# Reading a nanobody interface with alkyl hydroperoxide reductase

The target is alkyl hydroperoxide reductase from Endozoicomonas: MRRFISYPVMGLVLAAMLSACSQSEFTDSSGKGVNLNDDQGRWLALNIWADWCDPCREEIPELNAVYQSDAIRVLGYDFDNSQGAELDNKIAKLAIGFPVVTSSPIDNLKTQTPQVLPATFIINPQGQLVETLYGPQTQNTIEQVIRKQQKKVTVGG

The starting nanobody, numbered sequentially along its chain: QVQLVESGGGLVQAGGSLRLSCAASGFTISEYSTHWYRQAPGKEREWVAAIFASDGATHYADSVKGRFTISRDNAKNTVYLQMNSLKPEDTAVYYCNVKGVDRLYRLSEYWGQGTQVTVSA

This is the structural model for those sequences.
């Protein structure tokens, strides 16, 4: 089952953001706008998680460490697409230290909903999905994948 | 053969109580996180409550917190939703859903057929 995402609060926020003449691809759980691309050239690890998923919960400290290094962007998305207080409670209970977007990235990444959890999308600075990692990851595995992807860009040139 | 069967729905007056059951066959229900969803006529299906496989932790939507209690009886392979202080807005078809990942992290998800709860003013 997929819930229809209702954005009545989003509608009010969107009107305010339209007054500012710009709009981001996503809004995180704190109301901040977020895009998949990055003007500073950073790569992005976008992690799909669920609070009922034990390996998802077990990998959160590794993703927090990636986020705290400030070399790689980290975003989360709740597989169950929870919103508001429900989402905030999950973020707190799982001790997620990185921003969580409130709408599904699947269509923006031109990919399919994962059949494995956790799943981590590796996204280049242009906002394009280049690799999907299935199962729990470590700070080291994420960093190694991105280094390998960076070498492909410099060599394939 | 995997099956989830909901029961315990019915007609009740506002302020009353019902207990829904979700009986599993063909698998061990405690190995999965069990969720209750509900769908009122003309509305999207919404999440209500969950009990997790690993630690048995319970979670509730704000709209039902303090009134509904989810529990699991492993000997009967059944999850329950005790619904107290029922309101007309709780009127819906209630669905049992189980979710889990295996040792290869593959998702599994099963749904029951639903049970009707009707709360009269």
């Amino acid at each position: 089952m997929r819930r229809f995402i209702s954005y009545p609060v989003m509608g009010l926020v969107l009107a305010a953001m339209l007054s500012a003449c710009s709009q981001s691809e996503f809004t995180d759980s704190s109301g901040k706008g977020v895009n998949l691309n990055d003007d500073q050239g950073r790569w992005l690890a976008l992690n799909i998680w669920a609070d009922w998923c034990d390996p998802c919960r077990e990998e959160i400290p590794e993703l927090n460490a990636v986020y705290q290094s400030d070399a790689i962007r980290v975003l989360g998305y709740d597989f169950d697409n929870s919103q508001g207080a429900e989402l905030d409670n999950k973020i707190a209970k799982l001790a997620i230290g990185f921003p969580v977007v409130t709408s599904s990235p699947i269509d923006n990444l031109k990919t399919q909903t994962p059949q494995v959890l956790p799943a981590t999308f590796i996204i280049n600075p242009q906002g394009q999905l280049v690799e999907t990692l299935y199962g729990p990851q470590t700070q080291n595995t994420i960093e190694q994948v991105i280094r390998k992807q960076q070498k492909k860009v410099t060599v394939g040139g | 053969q995997v099956q989830l069967v909901e029961s315990g729905g019915g007609l009740v007056q506002a302020g009353g109580s019902l207990r829904l059951s979700c009986a599993a066959s063909g698998f061990t229900i405690s190995e999965y996180s069990t969720h209750w969803y509900r769908q009122a006529p003309g509305k999207e299906r919404e999440w209500v409550a969950a009990i997790f496989a690993s630690d048995g932790a319970t979670h509730y939507a704000d709209s039902v917190k303090g009134r509904f209690t989810i529990s699991r009886d492993n000997a009967k392979n059944t999850v329950y939703l005790q619904m107290n202080s029922l309101k007309p807005e709780d009127t819906a078809v209630y669905y049992c859903n189980v979710k889990g990942v295996d040792r290869l992290y593959r998702l599994s998800e099963y749904w029951g057929q639903g049970t009707q709860v009707t709360v009269s003013a």

Every structure and binding outcome here is a computational prediction, and none comes from an assay.

## 1. S54Y+K99V

Is this variant predicted to bind the target less well than the starting design?

Result: Yes, much weaker binding is predicted. In the parent sequence, Ser54 in CDR2 hydrogen-bonds to target Asp54 and Arg57, while Lys99 in CDR3 lies against target Trp52. The variant finds no reliable placement. A bulky ring may crowd the polar site, or a short valine may leave the tryptophan uncovered; the swaps cannot be separated.

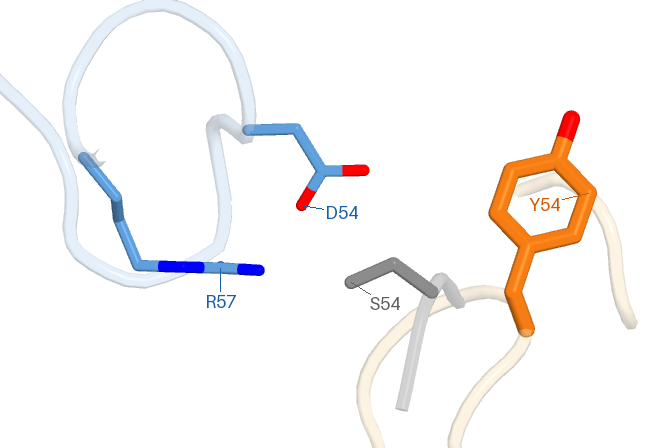
S54Y laid onto the parent's pose near target Asp54 and Arg57, with the old side chain gray, the new one orange and target residues blue. Dashes in these pictures mark polar contacts in a single prediction; only those that persist from model to model count as bonds in the text.

## 2. S33G+K99R+Y105P

Where is this variant predicted to belong: stronger binder, weaker binder, or no change?

Result: A far weaker binder, by prediction, with no dependable pose. Ser33 in CDR1 and Lys99 originally touch target Trp52. Tyr105 in CDR3 rests on target Pro55, Gly135 and Pro136, and its backbone hydrogen-bonds to that of target Leu117. Proline lacks both the aromatic ring and a backbone NH, making it a plausible culprit, though any of the swaps may contribute.

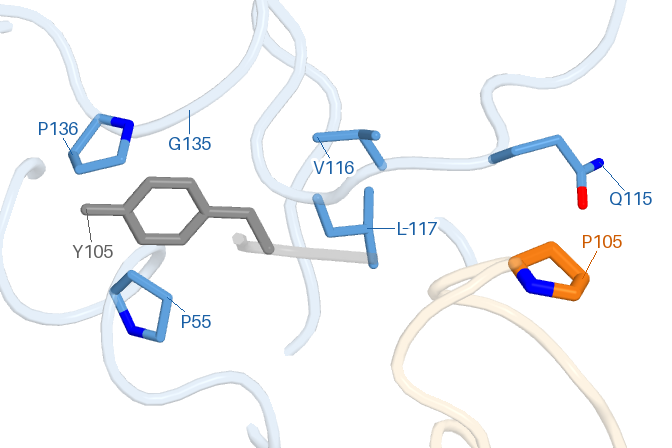
Y105P laid onto the parent's pose near target Pro55, Leu117, Gly135 and Pro136.

## 3. Y105R

What is the predicted effect of Y105R on binding or two?

Result: Strongly negative. This swap alone leaves the binder without a convincing pose. The target's prolines and glycine offer a largely nonpolar surface that probably suits a flat ring better than a flexible, charged chain.

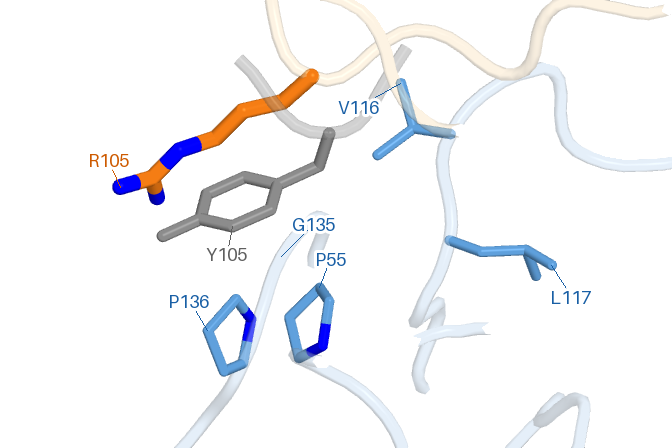
Y105R laid onto the parent's pose near target Pro55, Gly135 and Pro136.

## 4. L107V

Is L107V, in CDR3, expected to weaken binding?

Result: No; better binding is expected, and this variant becomes the parent sequence. Valine keeps leucine's contacts with target Phe79, Gln115, Val116 and Leu117, along with the backbone hydrogen bond to Gln115, but no longer reaches target Trp52. A lost contact does not explain a gain. Perhaps the β-branched side chain favors the extended backbone that pairs with the target here.

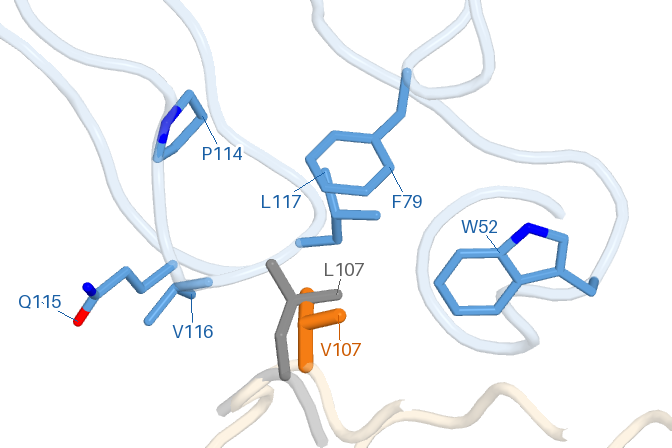
L107V beside target Trp52, Phe79 and the Pro114–Leu117 loop.

## 5. G100S+V107I

Which bin of predicted binding takes this pair of CDR3 swaps: stronger, weaker, or no change?

Result: Essentially no change is predicted, so the parent sequence stays. Ser100 only grazes target Trp52, as glycine does. Ile107 reproduces valine's packing and its backbone bond to target Gln115, suggesting that the site has room for either branched hydrophobic residue.

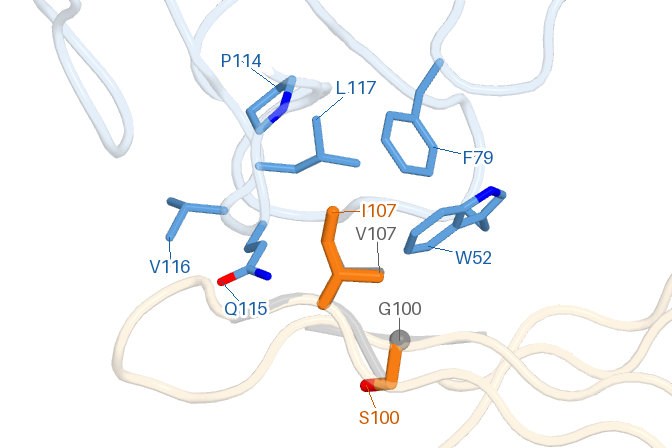
V107I and G100S with target Trp52, Phe79, Gln115, Val116 and Leu117.

## 6. Y105D

In brief, what does Y105D do to modelled binding?

Result: The effect is sharply negative, and no credible pose emerges. Aspartate is too short to replace the ring over target Pro55, Gly135 and Pro136, and burying its charge would be costly. Since both signs of charge fare poorly, the patch appears to prefer broad, neutral coverage.

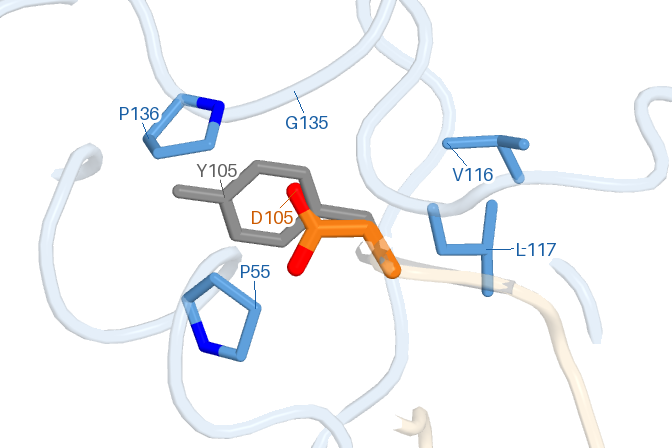
Y105D near target Pro55, Leu117, Gly135 and Pro136.

## 7. F52K+L104F+Y105M

Is this variant expected to bind less well than the parent sequence?

Result: Yes, far weaker binding is predicted. The binder's Phe52, in CDR2, lies against target Asp51 and Trp52; lysine gains a salt bridge to the aspartate but gives up the tryptophan. Met105 keeps the prolines and the backbone bond but loses target Gly135. Phe104 in CDR3, like leucine, merely brushes target Val116.

Elsewhere, Val107 takes up contact with target Trp52 as His35 in CDR1 leaves it, and Ser54 loses its bond to target Asp54. The new salt bridge apparently cannot offset these losses.

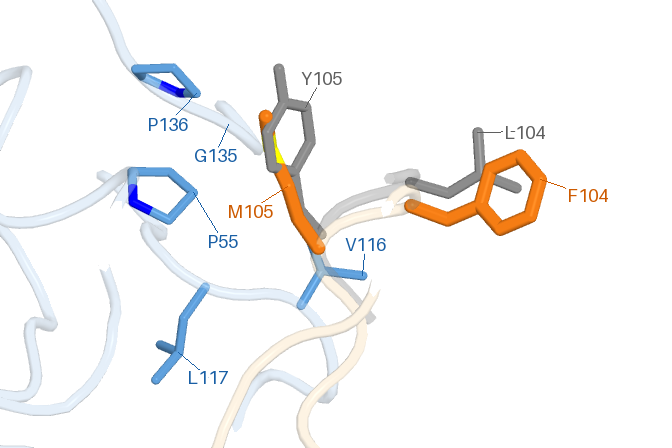
Y105M and L104F near target Pro55, Val116, Gly135 and Pro136.

## 8. D55E+Y105M

Is this variant modelled as a stronger binder, a weaker binder, or unchanged?

Result: A weaker binder is predicted. The binder's Asp55, in CDR2, forms a salt bridge with target Arg57, whereas the longer glutamate holds no lasting contact. Met105 again misses target Gly135. Although Lys99 gains a salt bridge to target Asp80, the balance is unfavorable, and neither swap can be blamed alone.

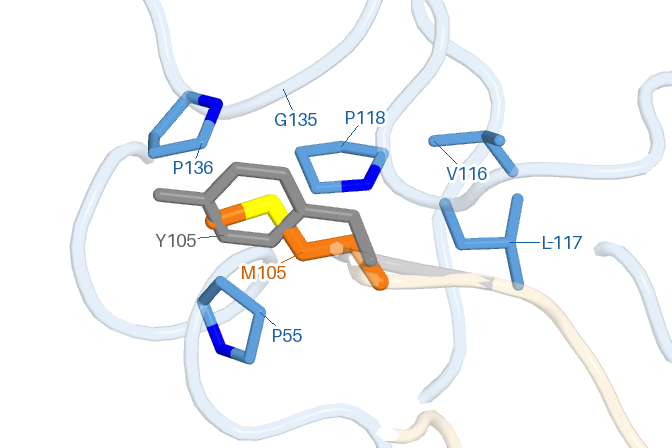
Y105M near target Pro55, Leu117, Gly135 and Pro136.

## 9. Y105R

What is the computed effect of Y105R now that the parent sequence carries Val107?

Result: Strongly negative. Again the variant has no trustworthy placement. Valine nearby does not seem to compensate for removing the ring from target Pro55, Gly135 and Pro136.

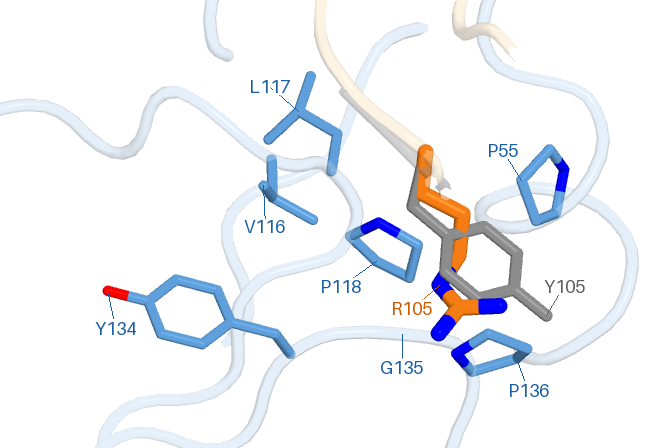
Y105R near target Pro55, Tyr134, Gly135 and Pro136.

## 10. F52L+L104F+Y105L

Is weaker binding predicted for these hydrophobic swaps?

Result: Yes, much weaker binding is expected. Leu52 retains target Asp51 and Trp52, and Phe104 still only skims target Val116. Leu105 keeps target Pro55 and the backbone bond but loses Gly135 and Pro136. Contact with target Trp52 again passes from His35 to Val107. Although no swap is isolated, position 105 seems to need shape as well as hydrophobicity.

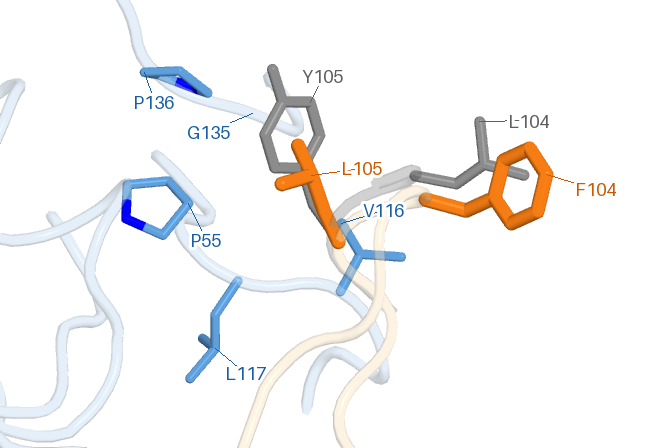
Y105L and L104F near target Pro55, Val116, Gly135 and Pro136.

## 11. H59Q

How would you sort this CDR2 swap by predicted binding: stronger, weaker, or no change?

Result: No appreciable change is predicted, and the swap is not kept. His59 packs against and hydrogen-bonds to target Lys93; glutamine makes only glancing contact with Lys93 and Asp51. Framework Trp47 also leaves target Glu86, and Val107 replaces His35 on target Trp52. The histidine's hydrogen bond therefore looks dispensable.

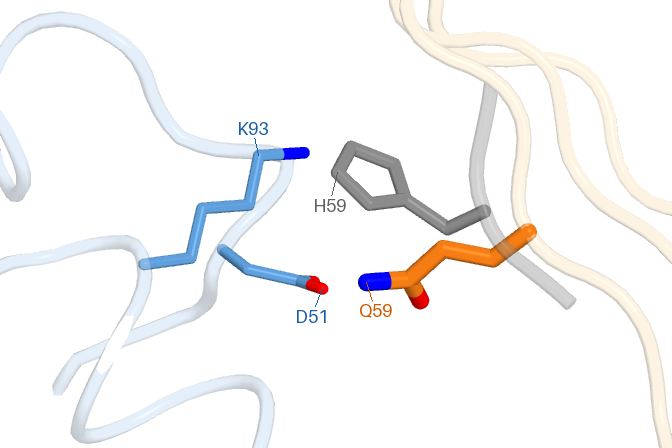
H59Q beside target Asp51 and Lys93.

## 12. D55G+E109Q

What is this pair's predicted effect on binding?

Result: Positive, and both swaps enter the parent sequence. Gly55 abandons the salt bridge to target Arg57, and Ser54 loses its bond to target Asp54. Gln109 in CDR3 lightly touches target Phe79, where glutamate has no stable contact.

These contacts do not account for the gain. Removing negative charge may help near a surface bearing target Asp51, Asp54 and Asp80, or glycine may ease the CDR2 turn. Because that salt bridge can be spared here, Met105 becomes the likelier cost in variant 8.

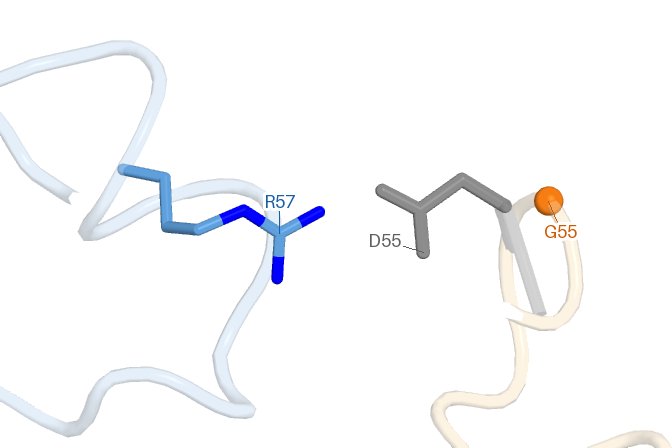
D55G beside target Arg57.

## 13. H35D+S54D+V101T

Is this variant predicted to bind less well than the parent sequence?

Result: Yes, the computed outcome is far weaker binding. Asp35 loses histidine's contact with target Trp52. The binder's new Asp54 forms a salt bridge to target Arg57 but presses against the like charge of target Asp54. In CDR3, Val101 sits on target Cys53 and Pro55, which the more polar threonine hardly meets.

The binder's Phe52 also leaves target Trp52, though Val107 reaches it. Trp47 comes off target Glu86, and His59 loses its hydrogen bond to target Lys93. Repulsion and poorer nonpolar packing probably share the cost.

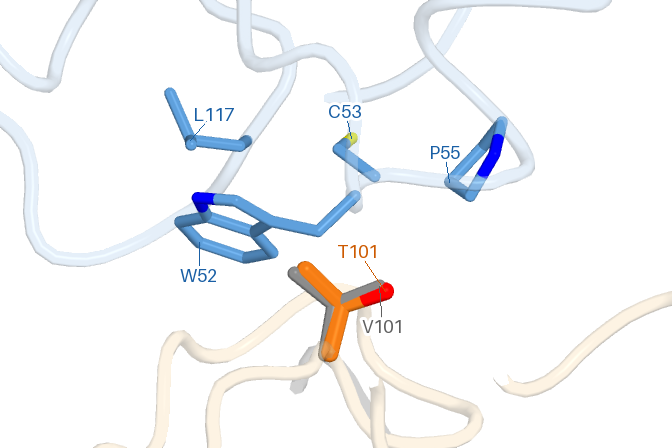
V101T near target Trp52, Cys53, Pro55 and Leu117.

## 14. G100R+R103S+V107L

Where are these CDR3 swaps expected to fall: stronger binder, weaker binder, or no change?

Result: A stronger binder is predicted, and all three swaps pass into the parent sequence. Arg100 barely meets target Trp52, like glycine before it, and position 103 has no persistent contact either way. Leu107 regains target Trp52 and keeps Phe79 and the backbone bond to Gln115, while losing its packing on Gln115 through Leu117. Val101 now also reaches target Trp52 and Leu117.

The loop may settle more closely around the tryptophan. Since valine outperforms leucine in variant 4, the preference at 107 may depend on the surrounding sequence.

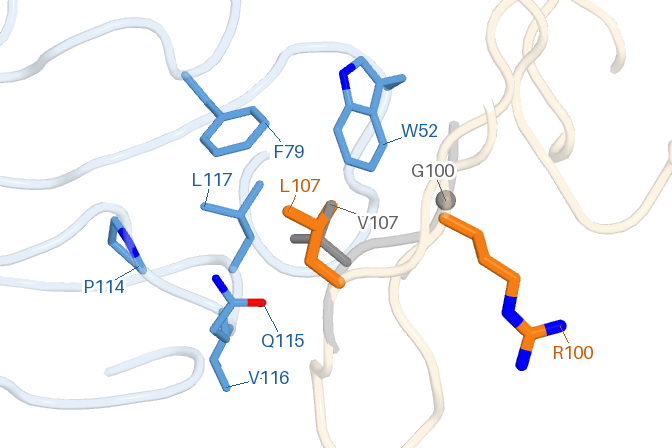
V107L and G100R with target Trp52, Phe79, Gln115, Val116 and Leu117.

## 15. F52Y+L104H+Y105K

Briefly, what is this variant's modelled effect on binding?

Result: Strongly negative. The binder's Tyr52 keeps its packing and adds a hydrogen bond to target Asp51, while His104 loses a faint touch on target Val116. Lys105 retains the prolines and backbone bond but misses target Gly135.

His35 and framework Tyr37 now meet target Asp80, and Trp47 meets target Ser82. However, His35 and Leu107 leave target Trp52, and Val101 leaves target Pro55. The binder seems to shift off its nonpolar footing, consistent with losing Tyr105, though the other swaps may contribute.

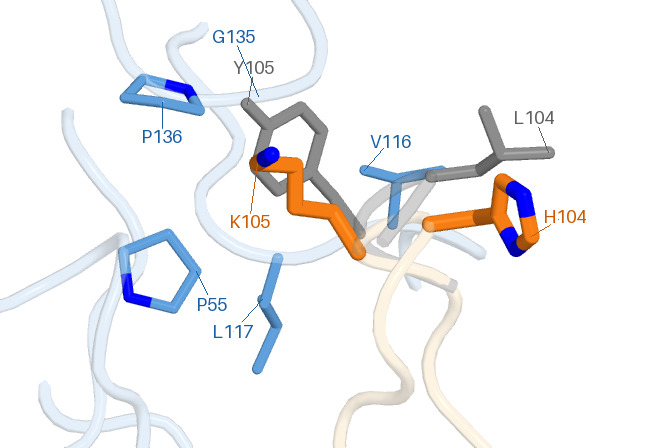
Y105K and L104H near target Pro55, Val116, Gly135 and Pro136.

## What this target wants from a binder

The best design is variant 14, which carries D55G+G100R+R103S+E109Q relative to the start: QVQLVESGGGLVQAGGSLRLSCAASGFTISEYSTHWYRQAPGKEREWVAAIFASGGATHYADSVKGRFTISRDNAKNTVYLQMNSLKPEDTAVYYCNVKRVDSLYRLSQYWGQGTQVTVSA

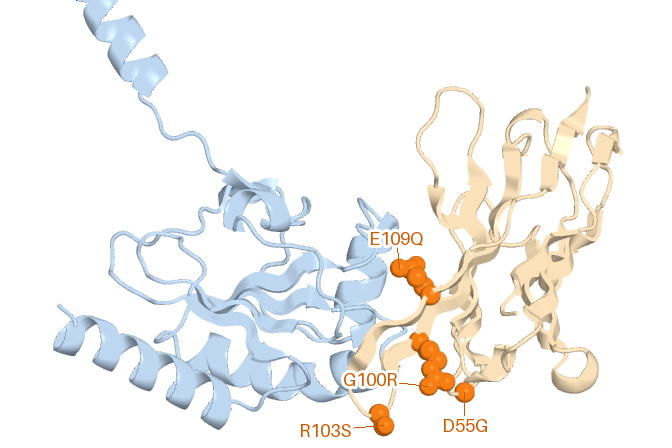
The whole final complex, with the target pale blue, the binder pale orange and side chains that differ from the start shown as orange spheres.

This design has a confidently modelled interface and is predicted to bind far better than the start. Its Ser33, His35, Phe52, Lys99, Val101 and Leu107 surround target Trp52. Lys99 also forms a salt bridge to target Asp80, Ser54 hydrogen-bonds to target Asp54, and Trp47 rests on target Glu86.

Above all, the predictions favor tyrosine at 105, covering target Pro55, Gly135 and Pro136; every variant that replaces it fares worse. They favor valine, isoleucine or leucine at 107 against target Phe79, with the backbones of 105 and 107 bonded to target Leu117 and Gln115. Less directly, they support a small nonpolar residue at 101, phenylalanine at 52, histidine at 35, lysine at 99 and a small neutral residue at 54.

The models tolerate glutamine at 59 and favor removing the acids at 55 and 109 together. They argue against charge or aliphatic substitutes at 105, against an acid facing target Asp54, and against trading the packing around target Trp52 for a new polar bond.